Interviewer: The target is the Arm DNA-binding domain-containing protein from Cytophagia: MKITTYNRMEVLFRLRTARANDKKATIYCRCTVDGARGPEKSLNIHINKCEWNARQQQVASKDTMAAKTINIRLKEIGLSFDNAYLQLYQIGQDVTPQKLIAMVFGQPEKKLLDKAYRLFMSGL

The starting binder is a nanobody, numbered sequentially along its chain: QVQLVETGGGLVQPGGSLKLSCAASGSISSFDYLGWYRQAPGKQRELVATMLNGGYTDSEDSVKGRFTISRDNAKNTVYLQMNSLKPEDTAVYYCNAGRIIGGALEYWGQGTQVTVSS

Predicted structure:
Amino acid sequence: MKITTYNRMEVLFRLRTARANDKKATIYCRCTVDGARGPEKSLNIHINKCEWNARQQQVASKDTMAAKTINIRLKEIGLSFDNAYLQLYQIGQDVTPQKLIAMVFGQPEKKLLDKAYRLFMSGL
Amino acid sequence: QVQLVETGGGLVQPGGSLKLSCAASGSISSFDYLGWYRQAPGKQRELVATMLNGGYTDSEDSVKGRFTISRDNAKNTVYLQMNSLKPEDTAVYYCNAGRIIGGALEYWGQGTQVTVSS
Repeated sequence: MKITTYNRMEVLFRLRTARANDKKATIYCRCTVDGARGPEKSLNIHINKCEWNARQQQVASKDTMAAKTINIRLKEIGLSFDNAYLQLYQIGQDVTPQKLIAMVFGQPEKKLLDKAYRLFMSGL
Repeated sequence: QVQLVETGGGLVQPGGSLKLSCAASGSISSFDYLGWYRQAPGKQRELVATMLNGGYTDSEDSVKGRFTISRDNAKNTVYLQMNSLKPEDTAVYYCNAGRIIGGALEYWGQGTQVTVSS
């Protein structure tokens, strides 16, 4: 199978704090396509800053269910961006960070599909 | 406030099977993770099996293929099916559940003893 080279997409997880010197931070997600940065999206996951490994893009290893769950979720989000990218490419639409974030986290396009699905099922 | 209660532990011969249950006092659909730890005498507590809210499951290498985690949302219960039990599986097994989204919440059961006699 031959896969055509796609636009350069990068997904980055970053910590943000509500206040300076907080020990805890929230994990945010940002998508970049060909140097164009999309909006940051909160994952609403709160961790101690010392637990974060920015180079590896994950919570530093502790053998706890919470840490494993966070790291699995970060990996799943990354895969969701890959899938969203391939879907846009396959149907010939432009790939932008805004579209990718909407597909991975968004409600507007999902709401429209859910609404159309419900109307279809009610007509049967 | 959610309470977790483990049942199903006991004495079993090597090669035998047990099914542990963890009944929750509230809905388990709101948790981001559900699962089991165990602690053998004189050892640190170790993770055994994990279930994410989306249905993804995983287990420790030493029990993979022998232990299966599952759940019944209608009964608010998570299970651990333990097959081909070995003496080294002897431990107190703890149910654990929590959320990573919207603030950290974590609940523990009091544990159930599993003893695999040699």

Designer: Every structure and every change in binding here is computed, not measured.

Interviewer: How does Ala104Gly affect the binder's recognition of the target?

Designer: Predicted recognition suffers badly. The binder's Ala104, in CDR3, has no steady target contact, yet with glycine the complex cannot be modelled reliably. Glycine may loosen the loop, but the contacts offer no explanation. The starting design remains the baseline.

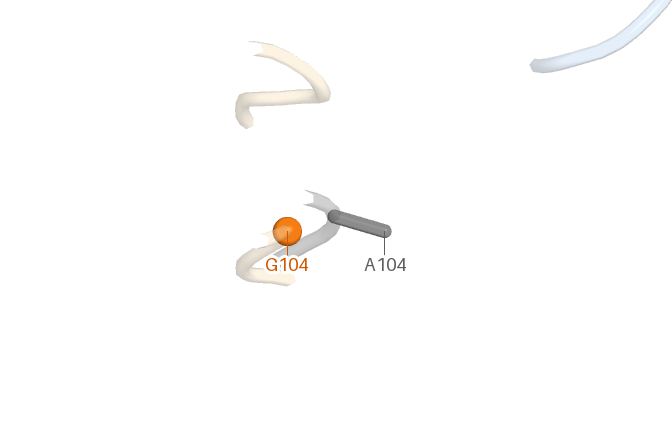
Ala104Gly laid onto the earlier pose, with the old side chain gray, the new one orange and no target residue (blue in these close-ups) near enough to draw. Dashes in these pictures mark polar contacts in a single prediction; a bond that most other predictions lack is treated as absent in the text.

Interviewer: Would Thr57Ala bind better or worse than the baseline?

Designer: Better, by the prediction, so it becomes the baseline. Neither threonine nor alanine at this CDR2 position touches the target steadily, and elsewhere the binder's Leu47 loses contact with the target's Lys68. Neither fact accounts for the gain, which may be indirect.

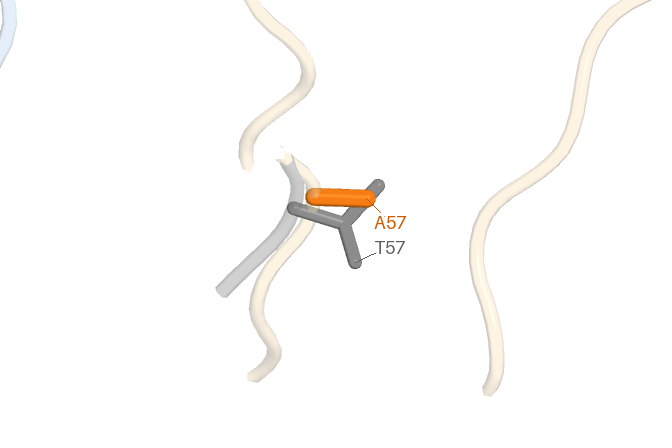
Thr57Ala, with the old binder laid onto the new pose and no target residue near enough to draw.

Interviewer: Is binding impaired by Ile101Val?

Designer: No, predicted binding is preserved. In CDR3, isoleucine lies against the target's Asn44 and Ile45, while valine, one carbon shorter, keeps only Asn44. That extra reach seems dispensable, but with no gain the baseline stays.

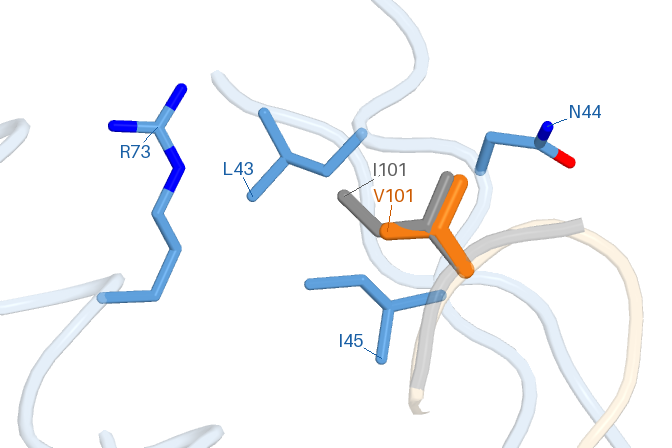
Ile101Val beside the target's Leu43, Asn44, Ile45 and Arg73.

Interviewer: True or false: Ile100Trp would outperform the baseline.

Designer: False, it is predicted to do far worse. The binder's Ile100, in CDR3, nestles between the target's strand residue Ile45 and helix residues Thr69, Ile70 and Arg73. Tryptophan yields no dependable pose, perhaps because its broad, rigid rings cannot fit a space that suits a compact, branched chain.

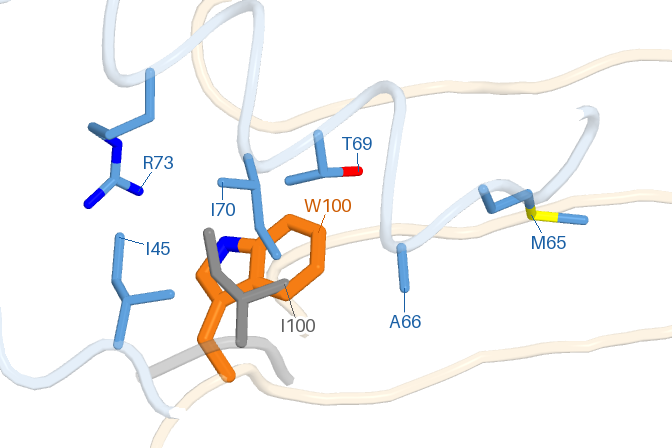
Ile100Trp laid onto the earlier pose, with the target's Ile45, Met65, Ala66, Thr69, Ile70 and Arg73.

Interviewer: Does binding get worse or better with Ile100Met?

Designer: Much worse, the prediction says, and the binder's placement becomes uncertain. Methionine is hydrophobic and close to isoleucine in size, but unbranched and flexible. I infer that the patch around the target's Ile45 and Ile70 needs a particular shape as well as a greasy surface.

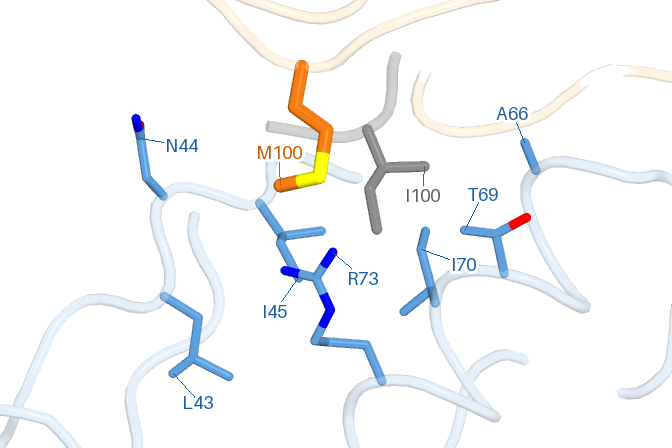
Ile100Met laid onto the earlier pose, with the target's Leu43, Asn44, Ile45, Ala66, Thr69, Ile70 and Arg73.

Interviewer: Is Tyr33Met an improvement or a regression?

Designer: A large predicted regression. The binder's Tyr33, in CDR1, rests on Met65, Ala66 and Thr69 of the target's helix. With methionine, no trustworthy complex emerges. A flexible chain probably cannot replace the flat surface that the ring offers those residues.

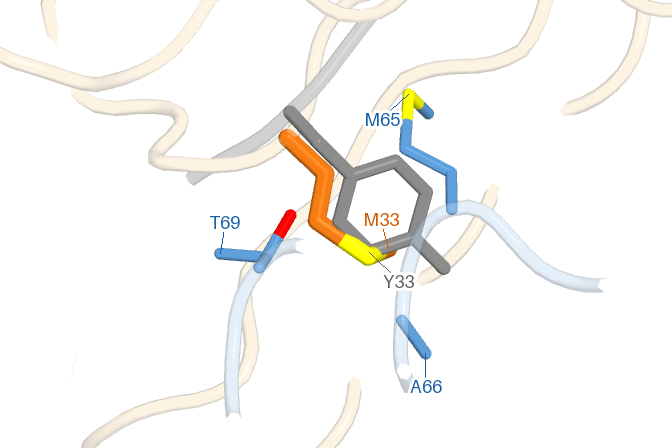
Tyr33Met beside the target's Met65, Ala66 and Thr69.

Interviewer: What does Ile100Gln do to recognition?

Designer: Predicted recognition falls sharply, with no reliable pose to replace isoleucine's contacts. Glutamine lacks the branch near the backbone and would bring a polar amide toward the target's Ile45 and Ile70. Like tryptophan and methionine, it suggests that isoleucine's shape is hard to substitute.

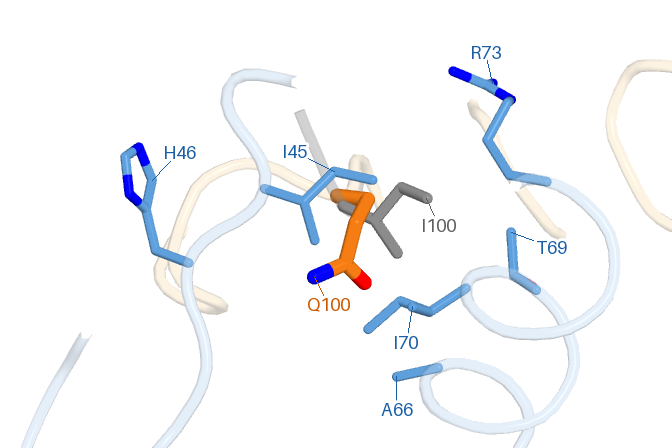
Ile100Gln laid onto the earlier pose, with the target's Ile45, His46, Ala66, Thr69, Ile70 and Arg73.

Interviewer: Would Leu34Phe + Leu52Ser + Gly102Asn bind better or worse than the baseline?

Designer: Far worse, as modelled. In the baseline, CDR1's Leu34 grazes the target's Met65, CDR2's Leu52 leans on its Thr69 and Ile72, and CDR3's Gly102 makes a backbone-to-backbone hydrogen bond with its Asn44. The variant has no convincing pose. Added bulk at 34 or 102, or lost hydrophobic surface at 52, could be responsible, but the swaps cannot be separated.

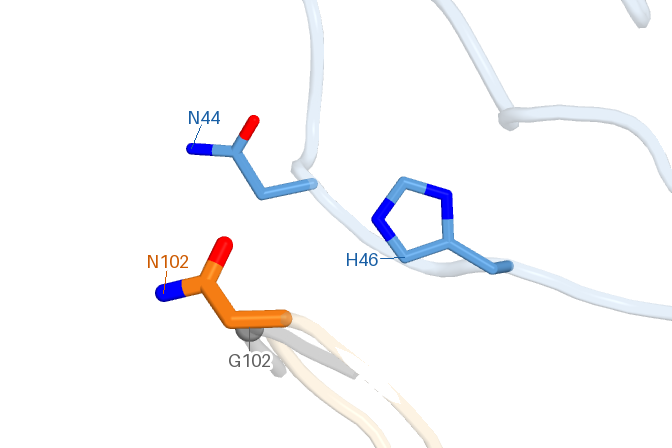
Gly102Asn beside the target's Asn44 and His46.

Interviewer: Does Leu52Val impair binding?

Designer: Not at all; predicted binding is enhanced, and this becomes the baseline. Leucine touches the target's Thr69 and Ile72, whereas valine here touches only Thr69. Losing a contact doesn't explain a gain, though a shorter side chain that is still hydrophobic may sit more comfortably against the helix.

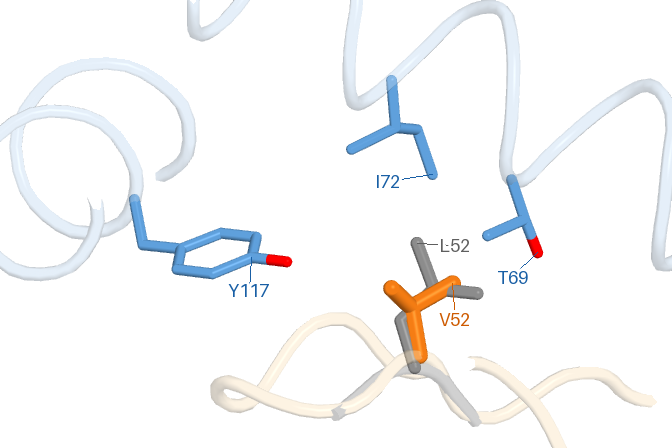
Leu52Val, with the old binder laid onto the new pose, beside the target's Thr69, Ile72 and Tyr117.

Interviewer: True or false: Tyr33Val + Gly35Trp + Gly54Met would beat the baseline.

Designer: False, it is expected to fall far short, and its pose is unresolved. Tyr33 loses the ring that covers the target's helix. Gly35 in CDR1 and Gly54 in CDR2, which only brush the target's Met65 and Tyr117 respectively, both gain large side chains. Lost packing and crowding are both plausible, and this round cannot assign the blame.

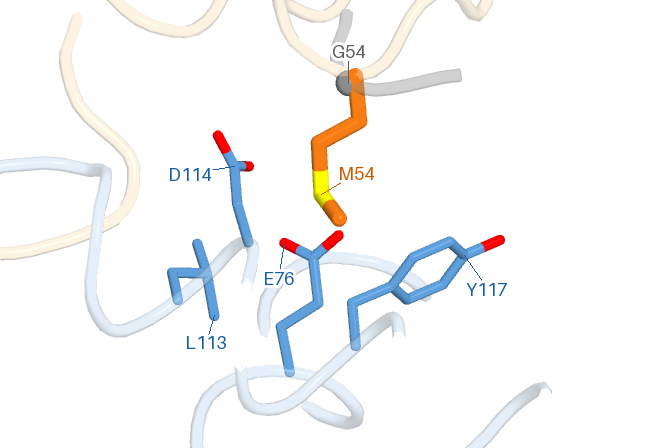
Gly54Met beside the target's Glu76, Leu113, Asp114 and Tyr117.

Interviewer: Does binding get worse or better with Tyr33Phe?

Designer: Worse, most likely. Phenylalanine keeps the modelled contacts with the target's Met65, Ala66 and Thr69, and the binder's Asp58 even gains a salt bridge to the target's Lys68. The ring seems enough to hold the pose. The missing hydroxyl presumably matters too, although the contacts don't show how. Tyrosine stays.

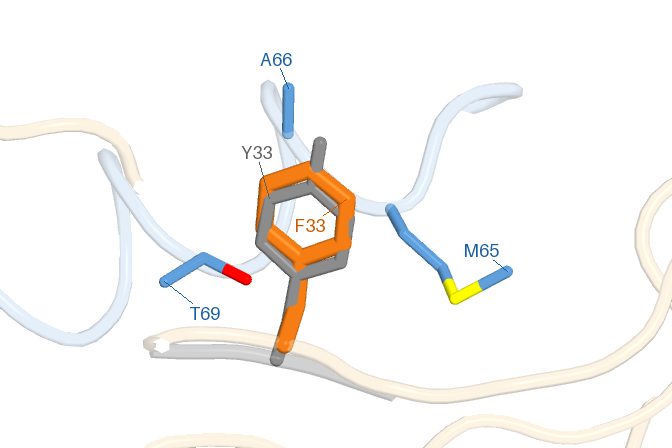
Tyr33Phe beside the target's Met65, Ala66 and Thr69.

Interviewer: Is Phe31Leu an improvement or a regression?

Designer: Neither; it is predicted to perform on par. This CDR1 position makes no lasting target contact with either residue, which fits its indifference to losing the ring. The baseline is unchanged.

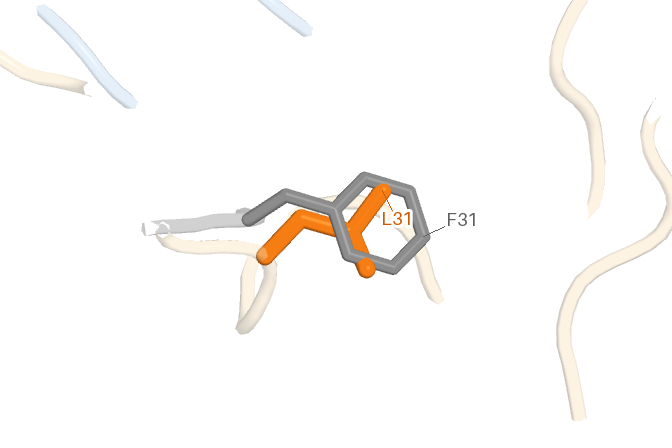
Phe31Leu, with the old binder laid onto the new pose and no target residue near enough to draw.

Interviewer: How does Tyr33Arg affect recognition?

Designer: Predicted recognition suffers greatly, and the binder finds no clear placement. Tyrosine's partners on the target, Met65, Ala66 and Thr69, are all uncharged. Arginine would offer them a flexible, positively charged chain in place of an aromatic face, probably a poor match.

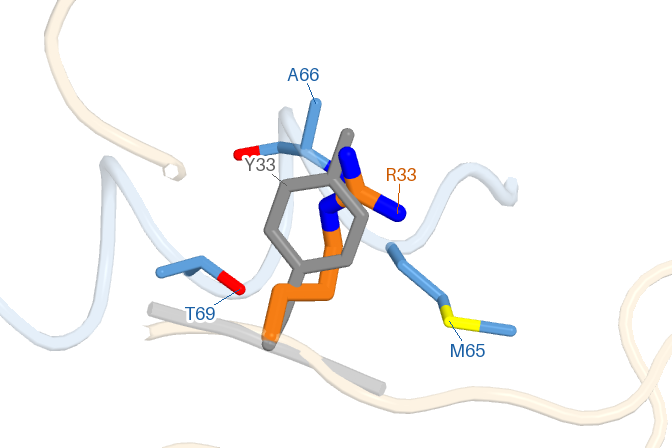
Tyr33Arg laid onto the earlier pose, with the target's Met65, Ala66 and Thr69.

Interviewer: Would Gly102Ser bind better or worse than the baseline?

Designer: About the same in the prediction, so glycine stays. Serine keeps the hydrogen bond to the target's Asn44. Because that bond joins two backbones, a small side chain can apparently be added without disturbing it.

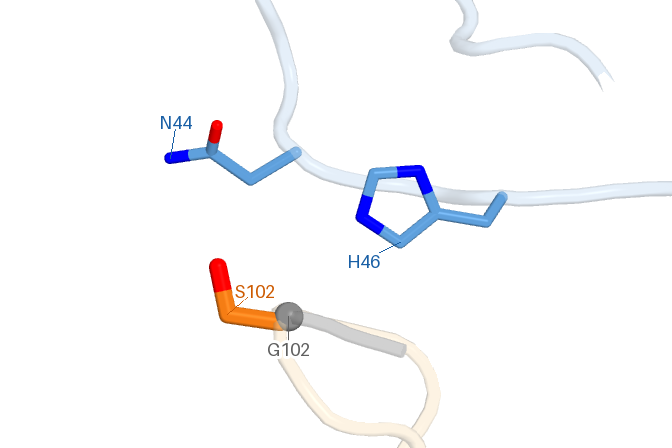
Gly102Ser, with the old binder laid onto the new pose, beside the target's Asn44 and His46.

Interviewer: Is binding impaired by Tyr33Val alone?

Designer: Yes, predicted binding is severely impaired, with no credible pose. Valine is hydrophobic but probably too short to cover the target's Met65, Ala66 and Thr69 as the ring does. This swap would be enough to sink the earlier triple, though that doesn't clear its two companions.

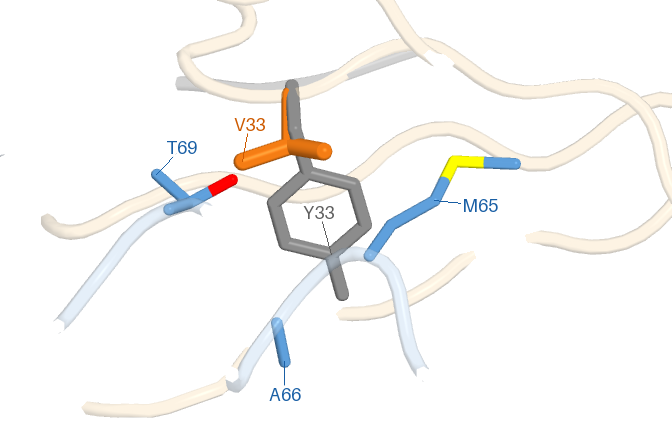
Tyr33Val laid onto the earlier pose, with the target's Met65, Ala66 and Thr69.

Interviewer: True or false: Tyr33Asp would outperform the baseline.

Designer: False, it is predicted to do far worse, and the complex cannot be placed with confidence. Aspartate removes the ring and would put a short, charged group against the same largely nonpolar patch of the target's helix. With either charge faring badly, and the hydrophobic chains too, the missing ring looks like the common cause.

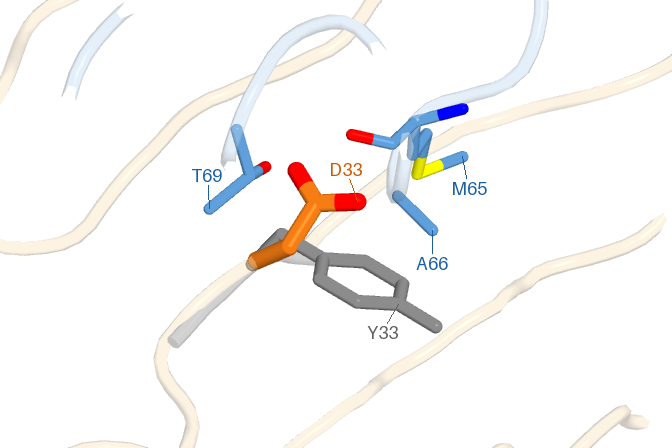
Tyr33Asp laid onto the earlier pose, with the target's Met65, Ala66 and Thr69.

Interviewer: Does binding get worse or better with Phe31Leu + Ile101Val + Ala104Gly?

Designer: Better, most likely, and all three enter the baseline. The binder's positions 31 and 104 still make no steady target contact, while Val101 keeps the target's Asn44 and gives up Ile45. That doesn't explain the gain. Singly, the first two swaps were predicted to be neutral, and Ala104Gly very harmful in the starting design. Their effects seem to depend on the surrounding sequence, so none earns the credit alone.

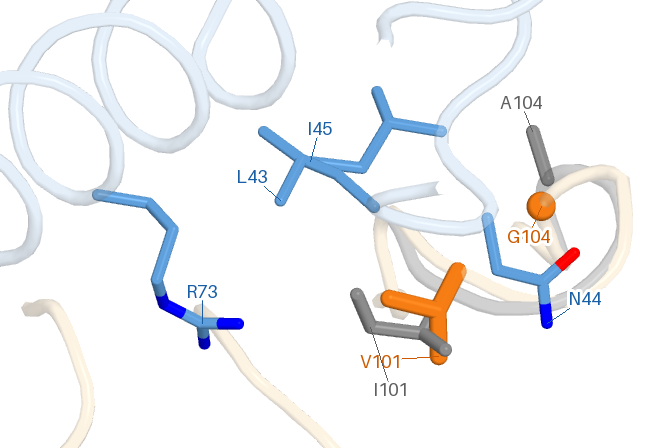
Ile101Val + Ala104Gly, with the target's Leu43, Asn44, Ile45 and Arg73.

Interviewer: Is Gly103Pro an improvement or a regression?

Designer: Neither; the two are predicted to be level. The binder's Gly103, in CDR3, only skims the target's His46, and proline has no steady contact. The loop seems to tolerate a stiffer residue here without benefiting, so glycine stays.

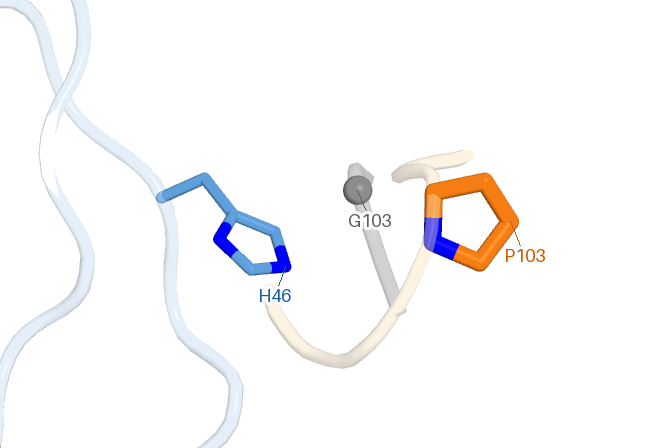
Gly103Pro beside the target's His46.

Interviewer: Which design comes out best overall?

Designer: The one carrying Phe31Leu + Leu52Val + Thr57Ala + Ile101Val + Ala104Gly. It is predicted to bind far better than the start, with moderate confidence in the modelled interface.

Its sequence is: QVQLVETGGGLVQPGGSLKLSCAASGSISSLDYLGWYRQAPGKQRELVATMVNGGYADSEDSVKGRFTISRDNAKNTVYLQMNSLKPEDTAVYYCNAGRIVGGGLEYWGQGTQVTVSS

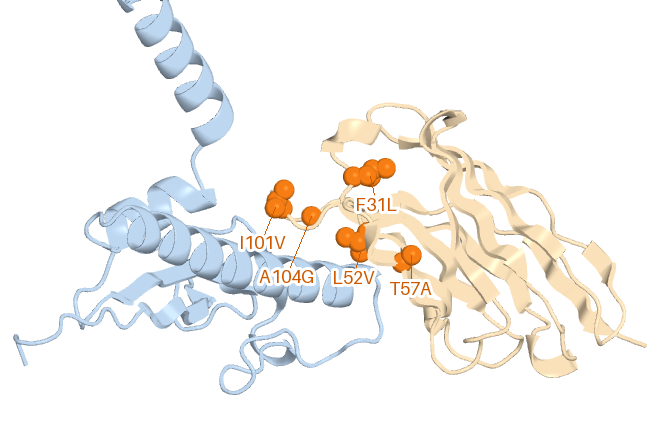
The whole final complex, with the target pale blue, the binder pale orange and the side chains that differ from the start as orange spheres.

Interviewer: What does this target want from a binder?

Designer: The predictions favor close, mostly hydrophobic cover of its helix from Met65 to Arg73. The binder's Tyr33 supplies an aromatic face over the target's Met65, Ala66 and Thr69, and Ile100 supplies a branched chain between that helix and the target's Ile45. At binder position 52, valine is preferred to leucine, and in the final model it reaches both the target's Thr69 and Ile72, the latter shared with the binder's Tyr56.

The target's Met65 is also surrounded by the binder's Tyr37, Leu47, Thr50 and Asn96, with Tyr37 hydrogen bonding to its backbone. Salt bridges link the binder's Asp32 to the target's Arg73 and the binder's Glu60 to the target's Lys68. None of those binder residues is varied, so their importance is inferred from the model alone.

Beside the target's Asn44, the predictions accept isoleucine or valine at binder position 101, and glycine or serine at 102 to keep the backbone hydrogen bond. They argue against replacing Tyr33, especially with anything non-aromatic, and against trading Ile100 for a bulkier, more flexible or polar side chain.